Mutating a minibinder against a GTPase Der protein

The target was a bacterial GTPase Der C-terminal KH-domain-like domain-containing protein: MVDGEEGPSKQDARLAALVADRGRACVVLINRWDAVQKMDDRNSHVLKDELEVELGHISWAPVLYISALTGKGCHRILSTVREVFEAFNLRVPTGQLNKFLESAVENHSVPQRYHHPVRLNYMTQVRIRPPTFVIFSNTPDGVKAPYKRYLMNRLRARYGFEGSPIRIQLRKKRRPGETR

The starting design was a 69-residue minibinder: NKENEKFFEKTLKKLDKKIKKFKKSKKSLKKLLKELDEIFKEFFKNDKFNIKALDKLLKKIGIKIIIIR

In silico complex, binder last:
């Protein structure tokens, strides 16, 4: 037993990365119910910063304070799990997604690559658990990680997905007249 | 505590069956959530909270718990 160590560990960070990689939903439990009584604005910011740095892969996961020994704080687990599971199974209709896509591109244009415009032509959701979206583009390779993160952030702002990973895949749109 | 272990194992089996049935029948999410709600309420009514059992239960529906000291 290691005394005195608090906050997220390197092992927690590795687990968070694995959770995100496998596309699992997630809830973070902080087993420090006693610390909630001593929490102030400064302590809250310090913990939030530590979680962001060490557990950035699952920054979308809700965080709850509990005591595993006494069960204190655990009453919110059921409602949180329900919300997370709903998010994990959320389907967004294709019509809404394409209005979303149009709005997102208007707000922040896709950066050009090699003087070619990158068009995001069509968006649809292809699965749940986790919610996975396909965007068809004339130049899918031209959509880099920062723009994908922008789109993911806009999806979360619009539809929530609290506690659920989301995935965006880019696929090549066939040119007009191509069939197969 | 063997009684609690047996309760949690039964709960896990119930959950497994509900999820398999949901996947096969393509029943609405709303119906599955109601059935899960009953299972989870039974789990949390138990005065003896068990984080390991909770983690196993949530794994069946694709949710991982990360516990920070």
């Amino acid at each position: 037993m290691v005394d005195g160590e608090e906050g997220p560990s390197k092992q927690d960070a590795r687990l968070a990365a694995l959770v995100a990689d496998r596309g699992r939903a997630c809830v973070v439990l902080i087993n420090r119910w006693d610390a909630v009584q001593k929490m102030d604005d400064r302590n809250s910011h310090v913990l939030k910063d530590e979680l962001e740095v060490e557990l950035g892969h699952i920054s979308w996961a809700p965080v709850l304070y509990i005591s595993a020994l006494t069960g204190k704080g655990c009453h919110r687990i059921l409602s949180t799990v329900r919300e997370v599971f709903e998010a994990f199974n959320l389907r967004v209709p294709t019509g809404q997604l394409n209005k979303f896509l149009e709005s997102a591109v208007e707000n922040h244009s896709v950066p050009q690559r090699y003087h070619h415009p990158v068009r995001l032509n069509y968006m649809t959701q292809v699965r749940i658990r986790p919610p996975t979206f396909v965007i068809f583009s004339n130049t899918p390779d031209g959509v880099k990680a920062p723009y994908k993160r922008y789109l993911m952030n806009r999806l979360r702002a619009r539809y929530g997905f609290e506690g659920s990973p989301i995935r965006i895949q880019l696929r090549k749109k066939r040119r007009p007249g191509e069939t197969r | 505590n063997k009684e609690n272990e047996k309760f949690f194992e039964k709960t896990l089996k119930k959950l497994d069956k509900k999820i398999k049935k949901f996947k096969k029948s393509k029943k609405s999410l709303k119906k599955l959530l109601k059935e899960l709600d009953e299972i989870f309420k039974e789990f949390f009514k138990n005065d003896k909270f068990n984080i390991k059992a909770l983690d196993k239960l949530l794994k069946k529906i694709g949710i991982k718990i990360i516990i920070i000291r």

The site had two parts. The binder's strand paired through backbone hydrogen bonds with the target strand running from Ala25 to Asn31. Beside it, the binder's helices covered a largely hydrophobic helical surface formed by target Ile77, Leu78, Val81 and Phe85, with Arg82 at its edge. All structures and binding outcomes here were computed, not measured.

Each step mutated the current lead, meaning the best binder so far, and its mutations were carried forward only if it became the new lead.

Step 1. In L32A + K41E + K59G, the original leucine had rested on target Phe85, Lys41 had grazed target Leu78, and Lys59 had lain against target Arg24. The predicted verdict was essentially unchanged binding, so the starting design stayed. Binder Ala32 and Glu41 made no lasting contact, and Gly59 only brushed target Arg24, suggesting that the old contacts were dispensable.

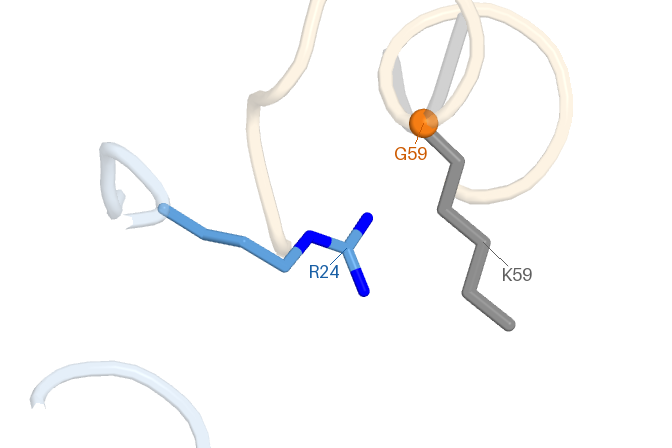
K59G beside target Arg24, with the old side chain in gray, the new residue in orange and the target in blue. In every panel, a dashed line is a polar contact in that particular model; the text goes by what most predictions agree on, which may be fewer bonds.

Step 2. I61L changed an isoleucine that touched target Phe85. The modelled hold on the target was tighter, and this became the current lead. Leucine met the same ring, while binder Phe22 gained target Asn89. Moving the side chain's branch point probably improved the fit or suited the helix better.

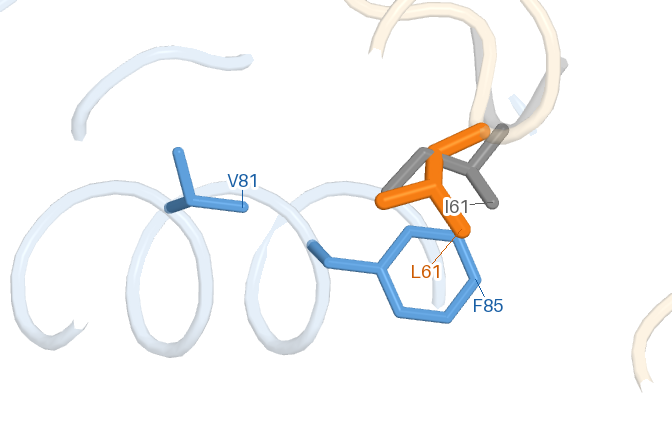
I61L with target Val81 and Phe85.

Step 3. D37K + F44V + F49E replaced an aspartate salt-bridged to target Arg82 and two rings on target Ile77, with binder Phe49 also reaching target Ala68 and Cys74. The computed call was strongly unfavorable. None of the new residues kept a steady contact. Lost hydrophobic packing was a likely cause, though its share could not be separated from the charge reversal.

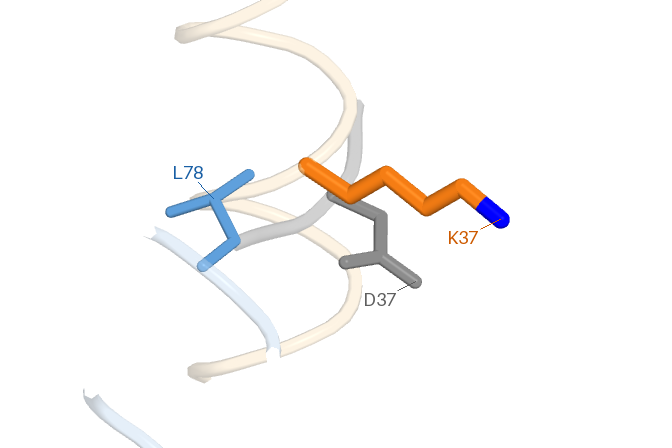
D37K near target Leu78, with the old binder laid onto the new pose.

Step 4. Before F22H + K26W + I63W, binder Phe22 touched target Phe85 and Asn89, the lysine had no steady partner, and the isoleucine nestled among target Ala25, Cys26, Val84 and Phe85. The verdict was greatly reduced predicted binding. No reliable bound arrangement emerged, so crowding by the tryptophan at 63 was only a guess.

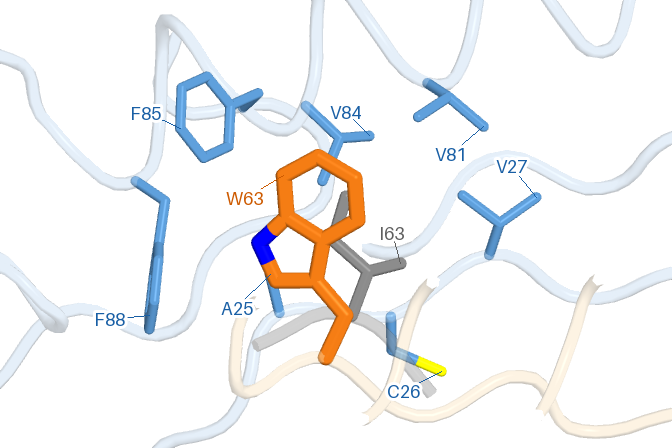
I63W among target Ala25, Cys26, Val84 and Phe85.

Step 5. F49V + I63F + I68Y altered the ring on target Ala68, Cys74 and Ile77, the isoleucine by target Val84 and Phe85, and another on target Gly7, Pro8 and Val28. The predicted hold was much looser. Binder Phe63 reached target Val27 and Val81, and Tyr68 hydrogen-bonded to target Asp12, but Val49 lost target Ile77. That loss, or strain from the bulkier strand, may have outweighed the new contacts.

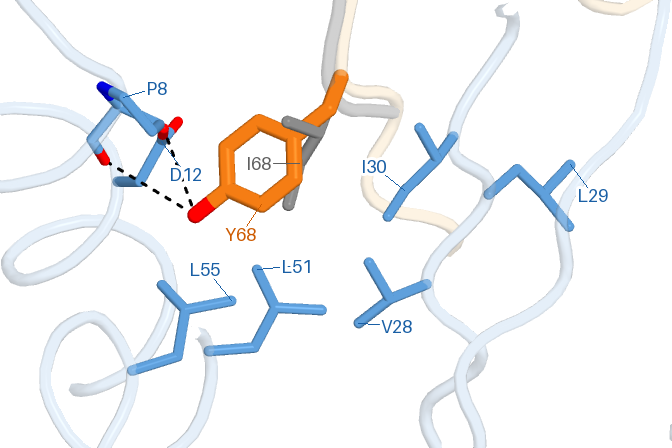
I68Y with target Pro8, Asp12, Val28, Leu51 and Leu55.

Step 6. L33F enlarged a leucine lying against target Glu86. The computed call on binding was unfavorable. The ring reached target Val81, Arg82 and Phe85, while binder Phe22 lost target Asn89, so the added bulk may have disturbed neighboring packing.

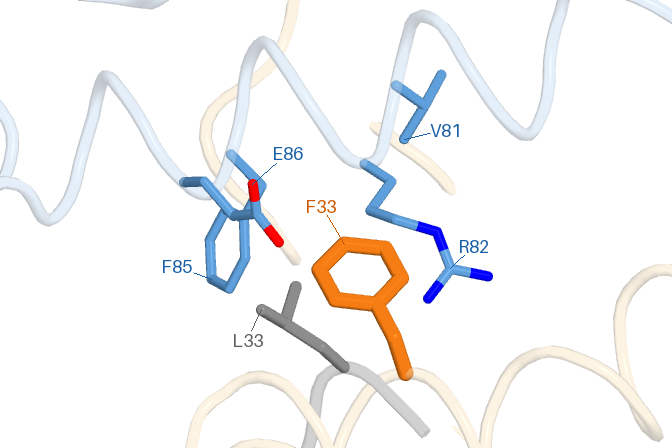
L33F with target Val81, Arg82, Phe85 and Glu86.

Step 7. L54E replaced a leucine resting on target Ile77. The predicted verdict was sharply reduced binding. The glutamate found no stable partner. This single mutation suggested that covering target Ile77 mattered: a carboxylate is costly to strip of water, and a hydrophobic surface offers it nothing in return.

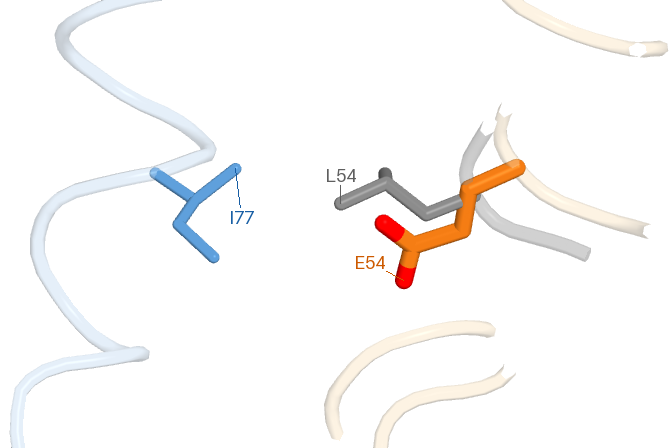
L54E beside target Ile77.

Step 8. K41I + I66Q + I68V changed a lysine grazing target Leu78, an isoleucine on target Leu15, Ala16 and Cys26, and another on target Gly7, Pro8 and Val28. The modelled hold was looser. Strand pairing survived and binder Gln66 hydrogen-bonded to the backbone of target Asp12, but the mutated strand residues lost target Cys26 and Val28. Thinner hydrophobic packing was a plausible cause.

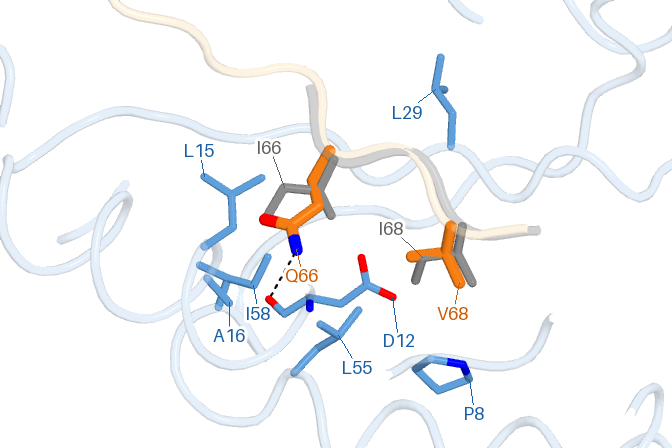
I66Q + I68V with target Pro8, Asp12, Leu15 and Ala16.

Step 9. F49Q + K64N + R69K replaced the ring on target Ala68, Cys74 and Ile77, a lysine on target Leu15 and Val19, and an arginine whose backbone bonded to target Gly7 and Arg32. The prediction was unfavorable. Binder Asn64 hydrogen-bonded to target Arg24, but the other two new residues made only glancing contacts. Uncovering target Ile77 may again have contributed.

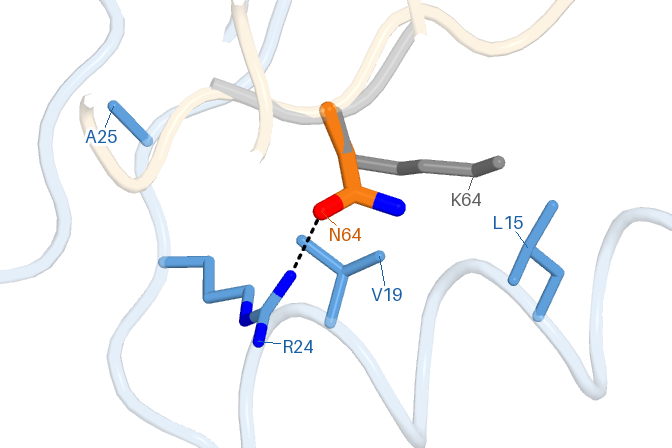
K64N with target Leu15, Val19, Arg24 and Ala25.

Step 10. F22N + K26D + F44I exchanged a ring on target Phe85 and Asn89, a lysine without steady contacts, and a ring on target Ile77. The computed verdict was reduced binding. Binder Asn22 merely brushed target Arg129, while binder Ile44 and Leu54 met target Leu78 instead of Ile77. Losing either ring could have loosened the helical packing.

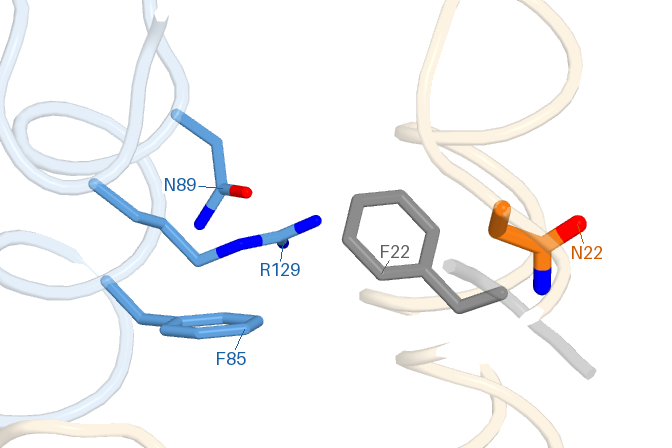
F22N with target Phe85, Asn89 and Arg129.

Step 11. L32V + D47I + K64Y changed a leucine on target Phe85, an aspartate with no steady partner, and the lysine on target Leu15 and Val19. The predicted hold was tighter, making this the current lead. Binder Val32 kept target Phe85, now joined there by binder Ile19, and Tyr64 lay against target Val19 and Arg24. Its broad ring may have suited those side chains, but no mutation could be credited alone.

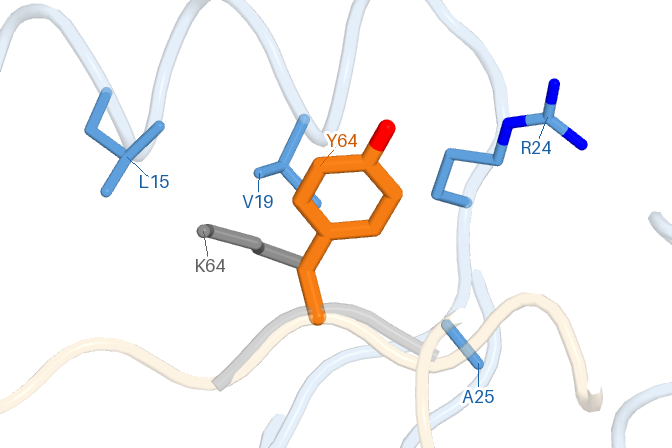
K64Y with target Leu15, Val19, Arg24 and Ala25.

Step 12. T11I + D37E + R69N altered a threonine off the interface, the aspartate paired with target Arg82, and the arginine bonded to target Gly7 and Arg32. The computed call was favorable, and this became the current lead. Binder Glu37 kept the salt bridge and reached target Leu78, Asn69 hydrogen-bonded to target Asn31, and binder Ile11 stayed off the interface. Either new contact might have helped.

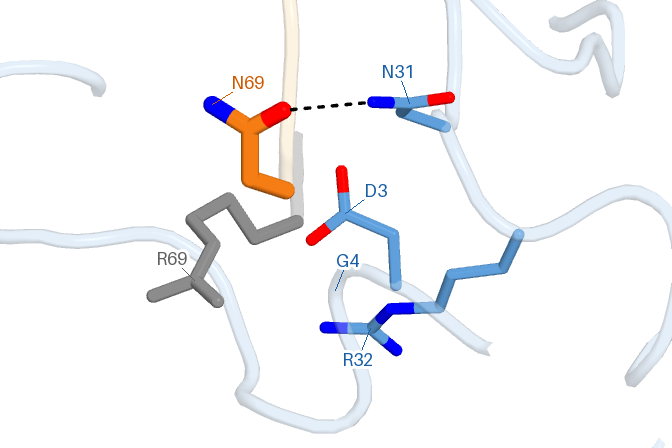
R69N with target Asp3, Gly4, Asn31 and Arg32.

Step 13. I66M replaced an isoleucine touching target Leu15, Ala16, Cys26 and Ile58. The predicted verdict was roughly unchanged binding, and the current lead stayed. Methionine preserved the strand pairing and traded target Cys26 for Val28, apparently filling the hydrophobic space about as well.

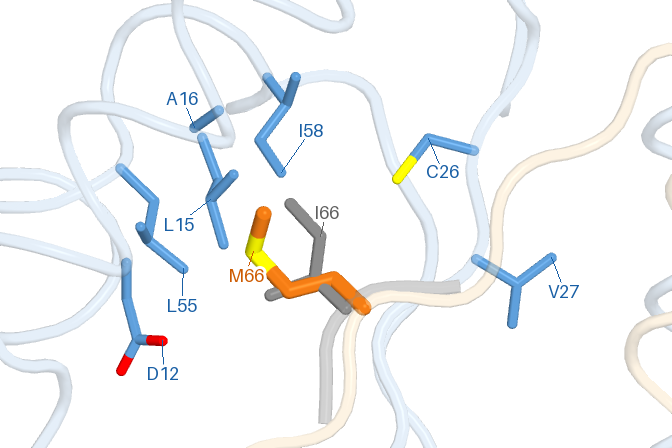
I66M with target Leu15, Ala16, Cys26 and Ile58.

Step 14. I39S + L61I + N69R changed an isoleucine without steady target contact, the leucine on target Phe85, and the asparagine bonded to target Asn31 and Arg32. The modelled hold was far looser. Binder Ile61 still met target Phe85, but binder Ile19 lost it, and Arg69 bonded to target Gly7 instead. A salt bridge also appeared between binder Lys30 and target Glu86. Undoing step 2 probably hurt, and serine may have weakened the binder's own core.

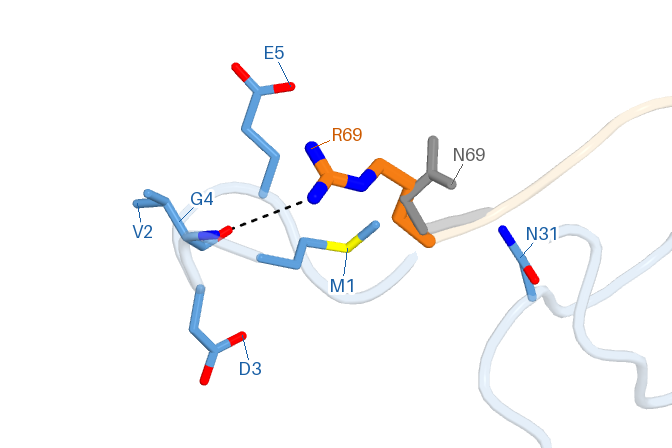
N69R with target Met1 through Glu5 and Asn31.

Step 15. K30E reversed the charge of a lysine that had no steady target partner in the current lead. The computed call was unfavorable. Glutamate had none either, so the contacts did not explain the result. Repulsion from target Glu86, within the lysine's reach in step 14, was one possibility.

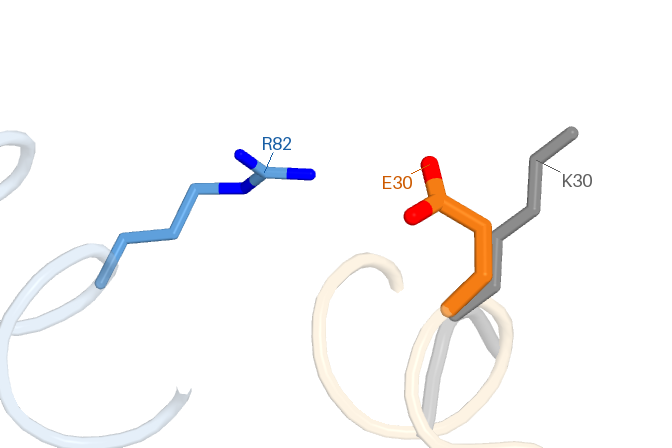
K30E with target Arg82.

Step 16. F44K + I65A + I67K replaced a ring on target Ile77, an isoleucine on target Leu29, and another skimming target Asp12, Leu29 and Asn31. The verdict was reduced predicted binding. Binder Lys44 met target Leu78 instead, and binder Lys67 rested on target Leu29, which the alanine scarcely reached. Hydrophobic cover had probably thinned in both parts of the site.

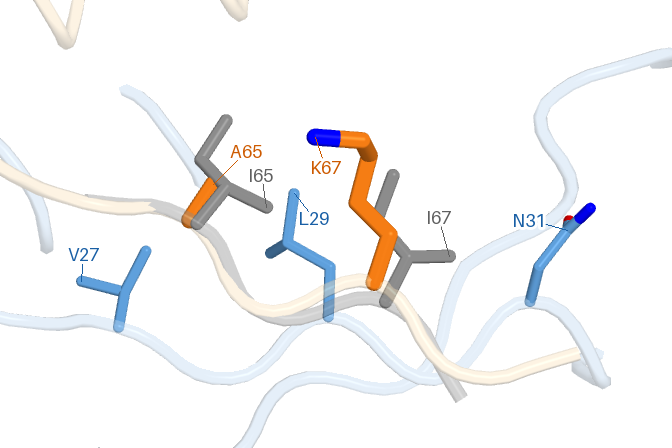
I65A + I67K with target Val27, Leu29 and Asn31.

Step 17. E37K + Y64Q + N69R changed the glutamate on target Leu78 and Arg82, the tyrosine on target Val19 and Arg24, and the asparagine bonded to target Asn31 and Arg32. The predicted hold was neither clearly tighter nor looser, so the current lead stayed. The new residues kept target Arg82, Val19 and Arg32, respectively. The salt bridge and the asparagine's bond to target Asn31 were gone, suggesting that neither was essential.

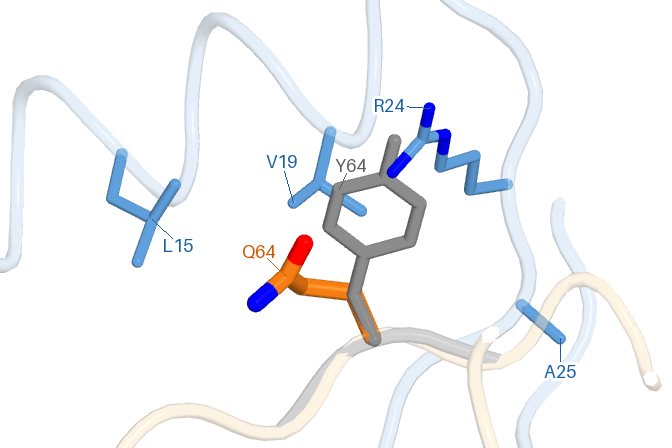
Y64Q with target Leu15, Val19, Arg24 and Ala25.

The best design overall came from step 12. It carried T11I + L32V + D37E + D47I + I61L + K64Y + R69N and was predicted to bind far better than the start.

Its sequence was: NKENEKFFEKILKKLDKKIKKFKKSKKSLKKVLKELEEIFKEFFKNIKFNIKALDKLLKKLGIYIIIIN

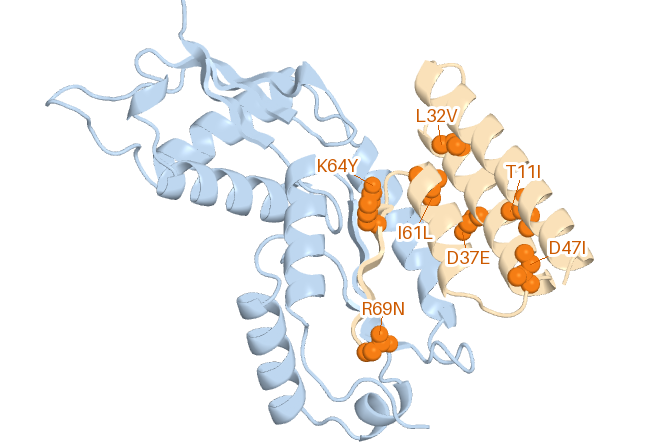
The whole final complex, with the target pale blue, the binder pale orange and side chains that differ from the start as orange spheres.

Against this target, the predictions favored a paired strand beside closely fitted hydrophobic helices. Along the target strand, that meant binder isoleucines at 63, 65, 66 and 68, with methionine tolerated at 66. Over target Ile77, it meant binder Phe44, Phe49 and Leu54. Around target Phe85, it meant binder Phe22, leucine rather than isoleucine at 61, and leucine rather than phenylalanine at 33. The evidence was firmest at binder positions 33, 54, 61 and 66, which were mutated alone. Binder Glu37, Tyr64 and Asn69 arrived with predicted gains but could be replaced together at little apparent cost.

The predictions argued against glutamate at binder positions 30 and 54 and, less directly, against small or polar replacements for the hydrophobic contacts and large aromatics at 63 and 68. They favored side chains that fitted the surface over those that simply touched more of it.